# Side-chain changes in a helical minibinder against a phasin domain protein

Target, a phasin domain-containing protein from Alphaproteobacteria: MKMAAAKKTATGAEAFDMTAFSPDTFKEGYEKFAEGMTSFADFQKESLNALMASAGAFAKGFEKLTSESTAFSKAAFEDTVSNAKAATSAKTLQEALELNSDFMKTSVEKNLGQINKVADICASTAKDATEPLTARYTELVEKIQSYRP

Starting binder, 68 residues: SSDELKKLKKQLKKNLGQFLSMRRIARDAARKGDPFGRFFRLPFRNFERVVISQMIILAILIRKEEKK

The two are predicted to dock like this:
């Protein structure tokens, strides 16, 4: 503060700011320190909750991927067995070849579909896991900016 | 030998090529260190298994045709 600094220099013999030793000044400083510590503790608690929510979203996404992959693998195996039974029991060679060709085409489509489904789950999981952390990052930036006006 | 036997053997060669391609893709996906890579690899590994089953069926059909 320009006037405070100049005022201290102008008096020369008095090196203290006497208001710094008053009971009201000390109490006000303590209250501001205590408020800052409470705000920091609240921020830490909310940040821990956000980390737990993010971990929960990640775990939920991993569980969904595991469930989808298990169901896909079971269905794919059953389809393969079914096609093998049909192709080896076909009345004509041409029928067997058509069954195999159709099954190959369907299998490509189903596997591409599974890749897309996995990608969708991964994208949703990333969004759900990062949203709580983004809110904490935004609040951190705001707290830093409020200390550095 | 019949035209059918030639057709079956040609299809088996095609399936072998597809198997080798899918095996390479699945192996490359496993080596990228992606923590979710296992879930992307599974459809490729399943397709690899489908191609193997097709090769087995074709081998059975070839054997049946050779006995005629």
């Amino acid at each position: 503060m320009k006037m405070a600094a100049a005022k201290k220099t102008a008096t020369g013999a008095e090196a203290f700011d006497m208001t710094a030793f008053s009971p009201d000044t000390f109490k006000e400083g303590y209250e501001k320190f205590a408020e800052g510590m409470t705000s920091f503790a609240d921020f830490q608690k909310e940040s821990l909750n956000a980390l737990m929510a993010s971990a929960g979203a990640f775990a939920k996404g991993f569980e969904k991927l595991t469930s989808e992959s298990t169901a896909f693998s079971k269905a794919a195996f059953e389809d393969t067995v079914s096609n093998a039974k049909a192709a080896t029991s076909a009345k004509t060679l041409q029928e067997a070849l058509e069954l195999n060709s159709d099954f190959m085409k369907t299998s490509v489509e189903k596997n591409l579909g599974q890749i897309n489904k996995v990608a969708d789950i991964c994208a949703s999981t990333a969004k759900d896991a990062t949203e709580p952390l983004t809110a904490r990052y935004t609040e951190l930036v705001e707290k830093i900016q409020s200390y550095r006006p | 030998s019949s035209d059918e036997l030639k057709k079956l053997k040609k299809q088996l060669k095609k399936n072998l090529g597809q198997f080798l391609s899918m095996r390479r893709i699945a192996r490359d996906a496993a080596r990228k260190g992606d923590p979710f890579g296992r879930f992307f690899r599974l459809p490729f590994r399943n397709f690899e298994r489908v191609v193997i089953s097709q090769m087995i069926i074709l081998a059975i059909l070839i054997r049946k045709e050779e006995k005629k």

The site is a long, largely hydrophobic surface formed by the target's helices. Binder helix 2 runs along it, from a patch around the target's Phe62 and Val118, past Asn111 and Met104, to Ala87 and Leu93. Binder helix 1 also meets Leu93.

All structures and outcomes here are computed, not measured, and real binding may differ. Each variant is built on and compared with the template, the best design so far.

## The middle of helix 2

P43Q replaces a binder proline that packs against the target's Asn111, Gln114 and Ile115. Carrying this change, the binder is predicted to bind less well than the template. It has no reliable placement on the target, so contacts cannot explain the loss. In this sequence, the proline's rigidity or packing may be hard to spare.

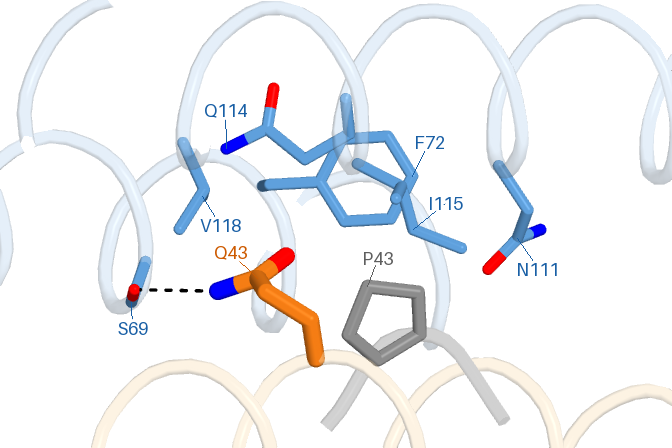
P43Q near the target's Asn111, Gln114 and Ile115, with the old side chain gray, the new one orange and target residues blue. Dashes in these pictures mark polar contacts in a single prediction; some don't hold up in repeat predictions, and the text doesn't count them.

In Q18Y+P43K+N46D, binder Gln18 starts out grazing the target's Met104, Pro43 sits as before, and Asn46 rests on the target's Phe72 while hydrogen-bonding to Asn111. The variant gives a large predicted loss of affinity, and its position on the target is uncertain. Two new charges beside a mostly nonpolar surface could be costly, though no change is tested separately.

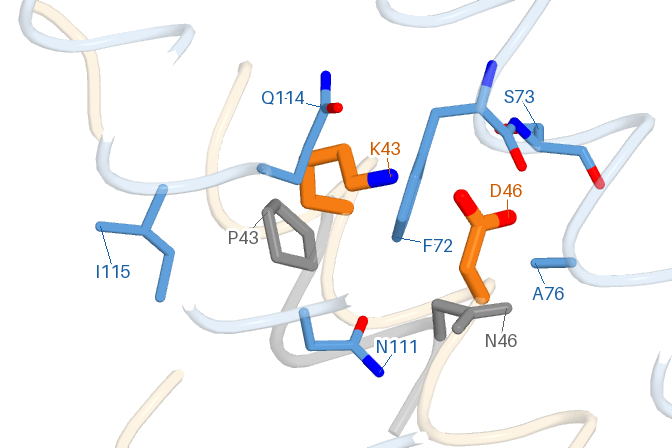
P43K+N46D laid onto the template's pose, near the target's Phe72, Asn111 and Gln114.

Q54A shortens a binder glutamine that lies against the target's Asn100 and Met104. Predicted affinity turns out much lower, with no well-defined complex. Alanine has neither the reach nor the amide of glutamine, and this lone change suggests that one or both matter here.

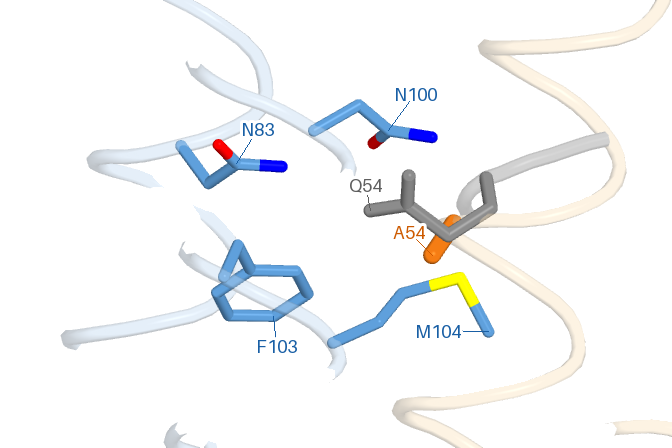
Q54A beside the target's Asn83, Asn100, Phe103 and Met104.

## The start of helix 1 and the face of helix 2

K7L alters a helix 1 lysine that only brushes the target's Leu97. The predicted effect on binding is neutral, and the template keeps its lysine. Leu7 does pack against Leu97, a natural hydrophobic pairing, but this contact at the edge seems to add little by itself.

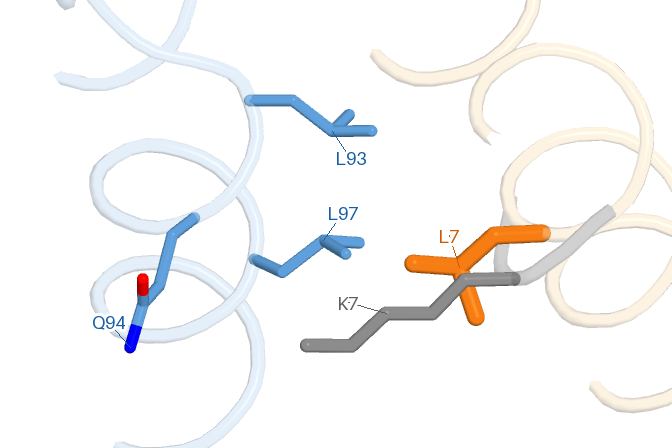
K7L near the target's Leu93, Gln94 and Leu97.

L8D+F40W+N46W changes binder Leu8, which touches the target's Leu93; Phe40, which covers Val118, Ala119 and Cys122; and Asn46, beside Phe72 and Asn111. With these changes the binder is expected to bind far more weakly, and it cannot be placed with confidence. A carboxylate facing leucine and crowding by the tryptophans are both plausible causes.

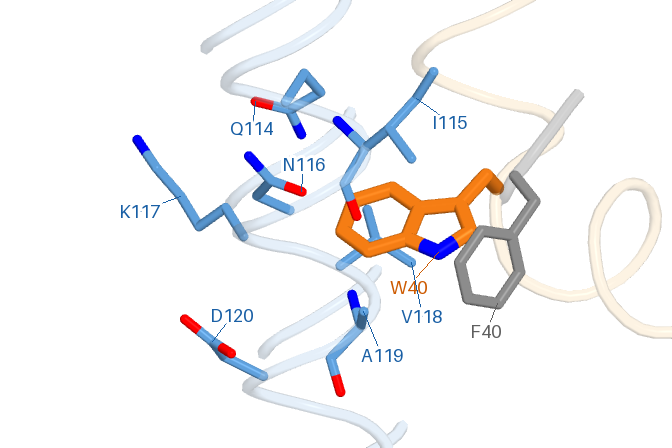
F40W laid onto the template's pose, near the target's Ile115, Val118 and Ala119.

E4D+N46L+Q54N involves binder Glu4, against the target's Leu93, along with Asn46 at Phe72 and Asn111, and Gln54 at Asn100 and Met104. The result is a predicted loss of affinity, without a dependable pose. Two side chains become a carbon shorter and Leu46 cannot hydrogen-bond to Asn111, but their separate effects are unknown.

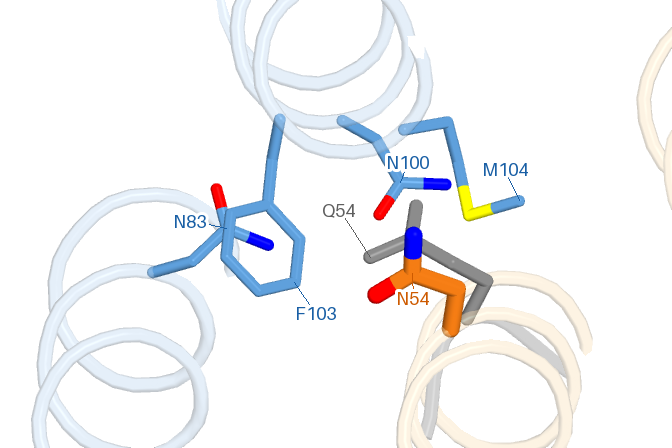
Q54N near the target's Asn100, Phe103 and Met104.

Q54F+I57P+R63K replaces binder Gln54, again at the target's Asn100 and Met104; Ile57, which packs on Ala84 and Ala87; and Arg63, which has no consistent target partner. Modelled affinity comes out much lower, and the binding arrangement is unresolved. Proline at 57 may disrupt the helix, and the ring at 54 may suit that partly polar pocket poorly.

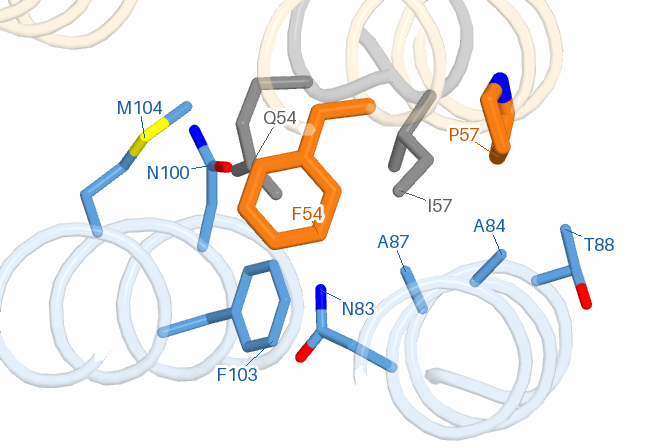
Q54F+I57P near the target's Ala84, Ala87, Asn100 and Met104.

## Around the target's Phe103 and Asn111

K7L+N46V+V50Q combines changes at binder Lys7, barely reaching the target's Leu97; Asn46, on Phe72 and bonded to Asn111; and Val50, against Phe103 and Ser107. The prediction is strongly favorable, and this variant becomes the template.

Val46 keeps the Phe72 contact. Gln50 still packs on Phe103 and adds hydrogen bonds to Ser107 and Asn111, so the job of bonding to Asn111 passes from position 46 to 50. Elsewhere, binder Gln11 gains packing on the target's Leu97 and Asn100 and a hydrogen bond to the latter, while Gln54 loses its packing on Asn100.

Leu7 only skims Leu97 and was neutral alone, which points toward the helix 2 pair without isolating either change. A likely reading is that valine suits the aromatic ring, while glutamine serves both the nonpolar and polar parts of its site.

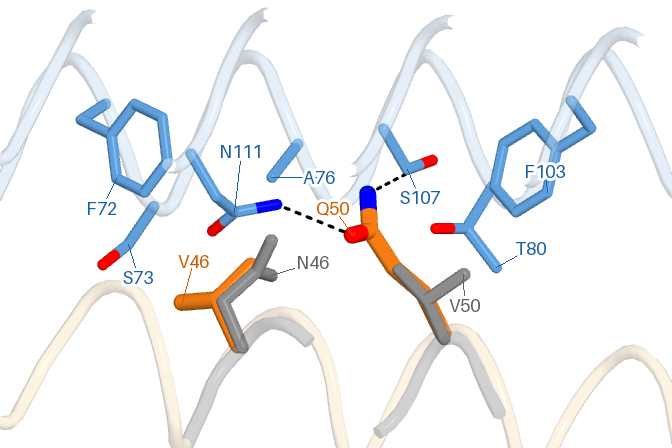
N46V+V50Q among the target's Phe72, Phe103, Ser107 and Asn111.

P43Q is now made on the new template, where binder Pro43 contacts the target's Phe72, Asn111, Gln114 and Ile115. Carrying it, the binder is predicted to bind much more strongly, and the change is carried forward.

Gln43 itself packs only against Gln114, and binder Phe39, Leu42 and Phe44 lose contacts with the target's Val118, Ser69 and Ile115, respectively. Helix 1 gains, however: its Asn15 and Gln18 meet the target's Met104, and Met22 meets Val108. Removing the proline may let helix 2 settle so that both helices engage. The same change was unfavorable in the starting sequence, so its value evidently depends on the other residues present.

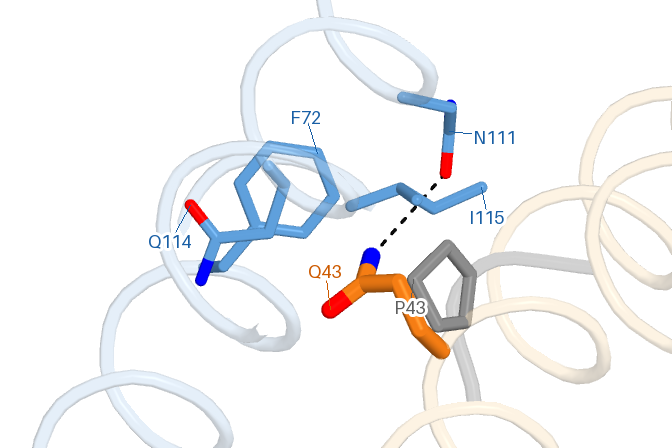
P43Q beside the target's Phe72, Asn111, Gln114 and Ile115.

In F47Y+S53D+Q54L, binder Phe47 initially packs on the target's Met104, Ser107, Val108 and Asn111. Ser53 lightly touches Thr80 and Phe103, and Gln54 now hydrogen-bonds to Asn83 and Asn100 while lying against Phe103 and Met104. The variant shows a large predicted loss of affinity.

Tyr47 loses Met104, Asp53 packs on Thr80, and Leu54 touches Asn100 and Met104 without the former hydrogen bonds. Binder Gln11 and Asn15 also lose their bonds to the target's Asn100. The loss of this polar network is a plausible cause, despite some new packing by binder Leu8 and Ile57.

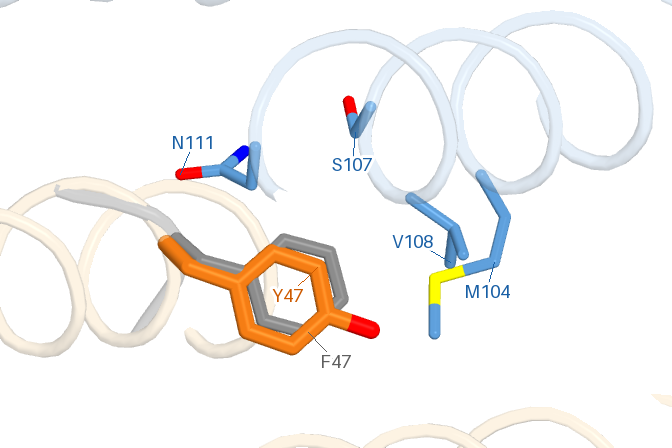
F47Y against the target's Met104, Ser107, Val108 and Asn111.

F40I+Q50L+Q54N changes binder Phe40, spread over the target's Ile115, Val118, Ala119 and Cys122; Gln50, on Phe103 and bonded to Asn111; and Gln54, bonded to Asn83 and Asn100. Predicted affinity falls steeply, and no trustworthy pose emerges. The variant gives up a ring, an amide and some reach at once, and any of these could matter.

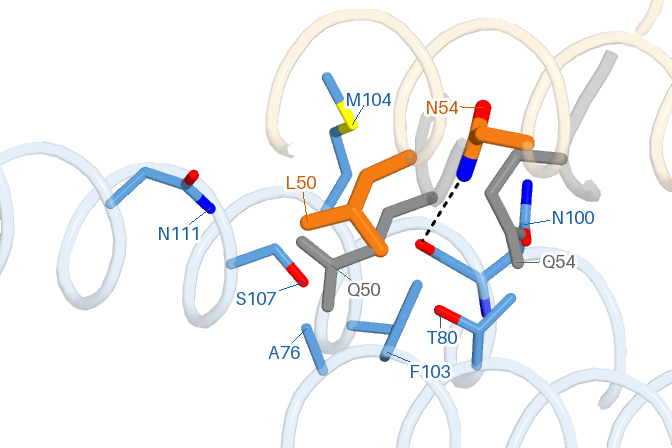
Q50L+Q54N near the target's Asn100, Phe103, Ser107 and Asn111.

## Phe47 and the far end of helix 2

I57Y enlarges a binder residue that rests on the target's Ala87. Its predicted effect is neutral, so the template stands. Tyr57 keeps Ala87 and reaches Ala96, but helix 1 loses the Leu7 contact with the target's Leu97, along with Gln11 packing and Asn15 bonding at Asn100. There appears to be room for a ring, with the gains and losses perhaps cancelling.

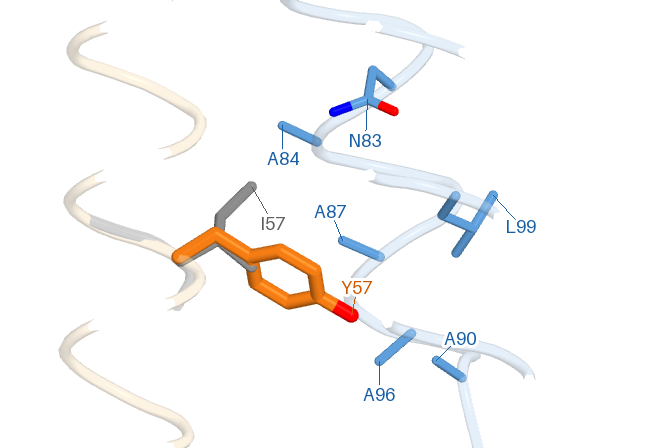
I57Y near the target's Ala84, Ala87 and Ala96.

F47S removes the binder ring that sits among the target's Met104, Ser107, Val108 and Asn111. With serine there, the binder is expected to be greatly impaired. Ser47 hydrogen-bonds to Asn111 but loses the ring's packing. Binder Asn15 also leaves the target's Met104, and Met22 and Ile25 leave Leu112. A hydrogen bond seems a poor exchange for a ring that fills this site and may help seat helix 1.

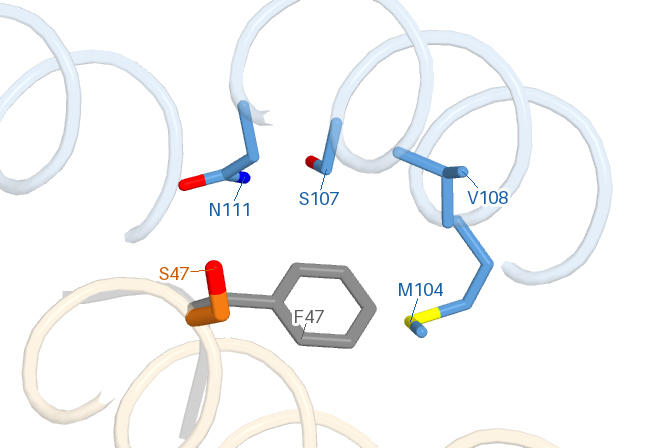
F47S near the target's Met104, Ser107, Val108 and Asn111.

F47Y+Q50N+L61K changes that same ring, together with binder Gln50, at the target's Phe103 and Asn111, and Leu61, which just grazes Ala96. Predicted affinity drops sharply, and the binder's placement is uncertain. A hydroxyl in a nonpolar site, a shorter amide and a new charge are all candidate causes.

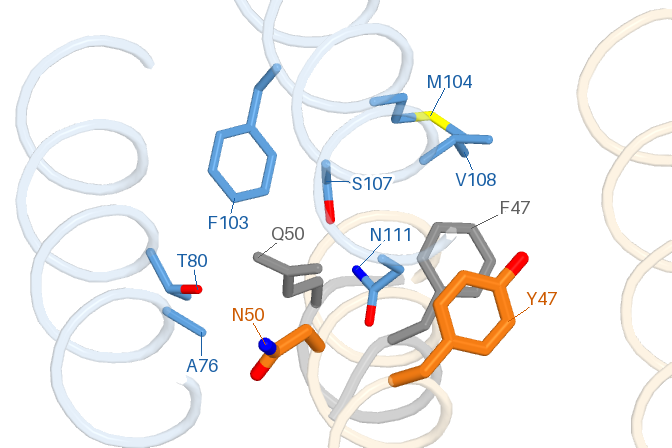
F47Y+Q50N near the target's Phe103, Met104, Ser107 and Asn111.

E4K+Q43E+Q50V alters binder Glu4, on the target's Leu93; Gln43, on Gln114; and Gln50, on Phe103 and bonded to Asn111. Computed affinity turns out far lower, with no convincing pose. Returning to valine at 50 removes the group that bonds to Asn111, and Val46 cannot take over. The charge changes at 4 and 43 may also contribute.

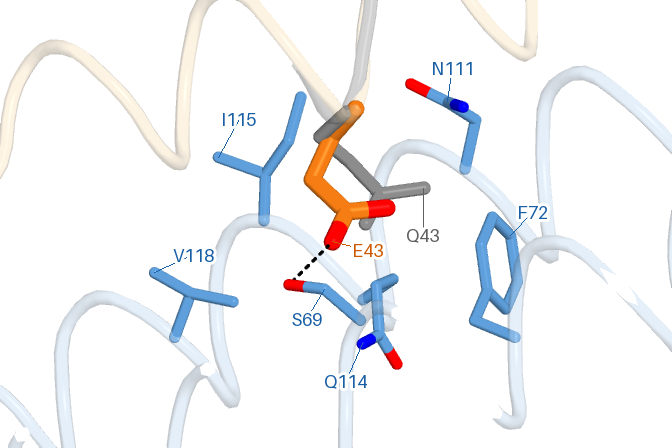
Q43E near the target's Phe72, Asn111, Gln114 and Ile115.

L61I swaps binder Leu61, in marginal contact with the target's Ala96, for its isomer. The predicted effect is strongly unfavorable. Ile61 brushes the target's Leu93 and Ala96. Binder Leu8 and Ile57 gain packing, while Gln11 loses its packing on the target's Asn100 and Phe47 loses Met104. The local contacts do not explain so large a loss, though branching close to the backbone may shift how the helices sit.

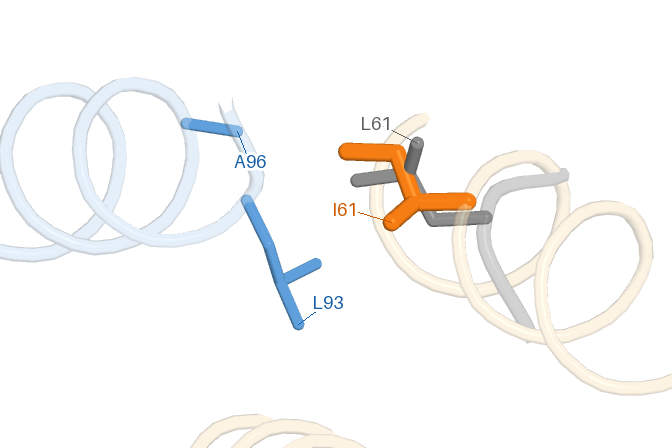
L61I beside the target's Leu93 and Ala96.

## The aromatic residues and the Asn100 patch

F39V+F40I+Q43L replaces binder Phe39, which packs on the target's Phe62 and Leu65; Phe40, on Ile115, Val118, Ala119 and Cys122; and Gln43, on Gln114. Carrying these changes, the binder is predicted to bind much less well and has no dependable pose. All the new side chains are hydrophobic, so the trouble may lie in shape: valine and isoleucine cover less surface than the rings.

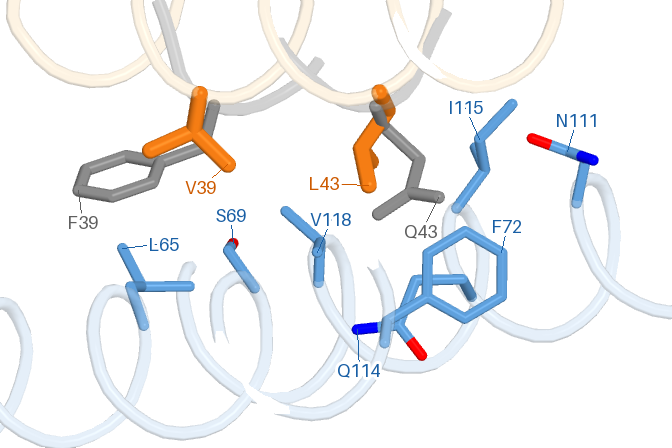
F39V+Q43L near the target's Leu65, Gln114 and Val118.

L8A+F40Y+F47W trims binder Leu8, on the target's Leu93, and enlarges Phe40, on the patch from Ile115 to Cys122, and Phe47, on the patch from Met104 to Asn111. The variant brings a large predicted loss.

Ala8 touches the target's Leu97 instead, Tyr40 retains only Val118, and Trp47 keeps only Val108 and Asn111. Binder Glu4 and Gln11 lose contacts too, although Gln50, Ile57 and Leu58 pick some up. The larger rings touch less of the target, which suggests that these sites fit phenylalanine closely.

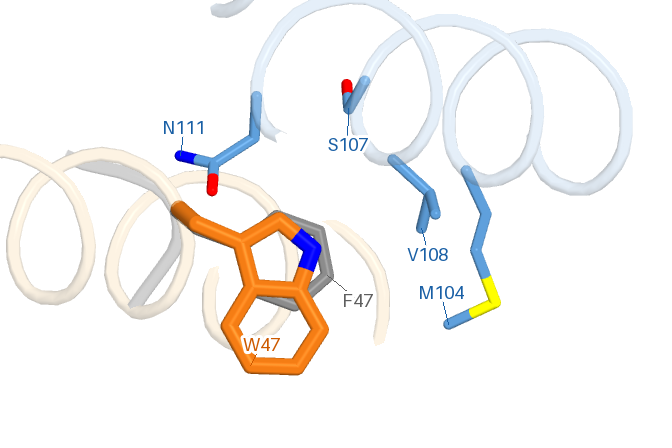
F47W near the target's Met104, Ser107, Val108 and Asn111.

In N15H+V46T+Q54M, binder Asn15 starts out bonded to the target's Asn100 and packed on Met104, Val46 lies on Phe72 and Ser73, and Gln54 bonds to Asn83 and Asn100. Predicted affinity turns out much lower.

His15 keeps only Met104, while Thr46 stays on Phe72 and hydrogen-bonds to Ser73. Met54 packs on Asn100, Phe103 and Met104 and makes a backbone hydrogen bond with Asn100, but loses Asn83. Binder Gln11 also lets go of the target's Asn100. Added packing by binder Ile57 and Leu61 apparently cannot replace the network of amides.

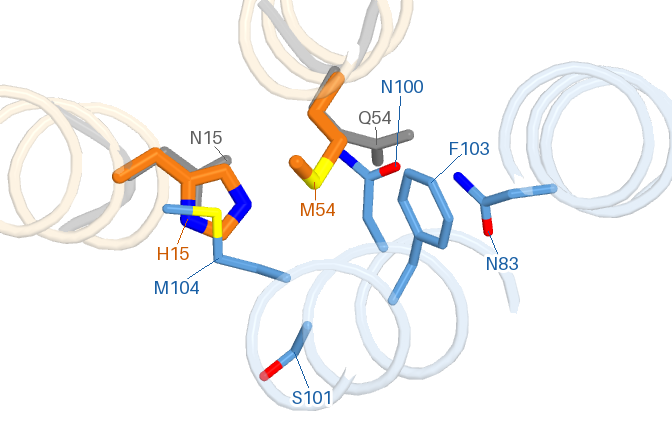
N15H+Q54M around the target's Asn83, Asn100 and Met104.

## What this target wants

The best design carries K7L+P43Q+N46V+V50Q. It is predicted to bind far better than the start, with a confidently modelled interface.

Final binder: SSDELKLLKKQLKKNLGQFLSMRRIARDAARKGDPFGRFFRLQFRVFERQVISQMIILAILIRKEEKK

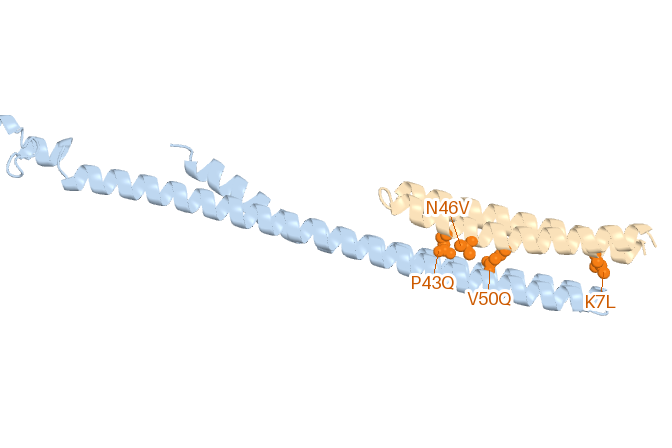
The final complex, with the target pale blue, the binder pale orange and side chains that differ from the start as orange spheres.

The predictions favor phenylalanines on the target's hydrophobic patches: binder Phe36 and Phe39 at Phe62 and Leu65, Phe40 between Ile115 and Cys122, and Phe47 at Met104 and Val108. Every variant altering Phe39, Phe40 or Phe47 fares worse, although only F47S isolates one of them and Phe36 is untested.

At the polar spots, they favor amides with enough reach. Binder Gln50 serves the target's Asn111, and Gln54 bridges Asn83 and Asn100, with Gln11 and Asn15 joining at Asn100 from helix 1. Valine at binder position 46 suits the target's Phe72 when paired with Gln50. Glutamine at 43 helps only in the background containing Leu7, Val46 and Gln50, where it accompanies wider contact by helix 1.

Binder positions 7 and 57 tolerate added hydrophobic contact without a predicted gain, whereas 61 prefers leucine even over its isomer. The predictions argue against shortening or removing the central amides and against resizing the phenylalanines. Less certainly, because these changes come only in combinations, they also argue against new charges on the binding face and proline at 57.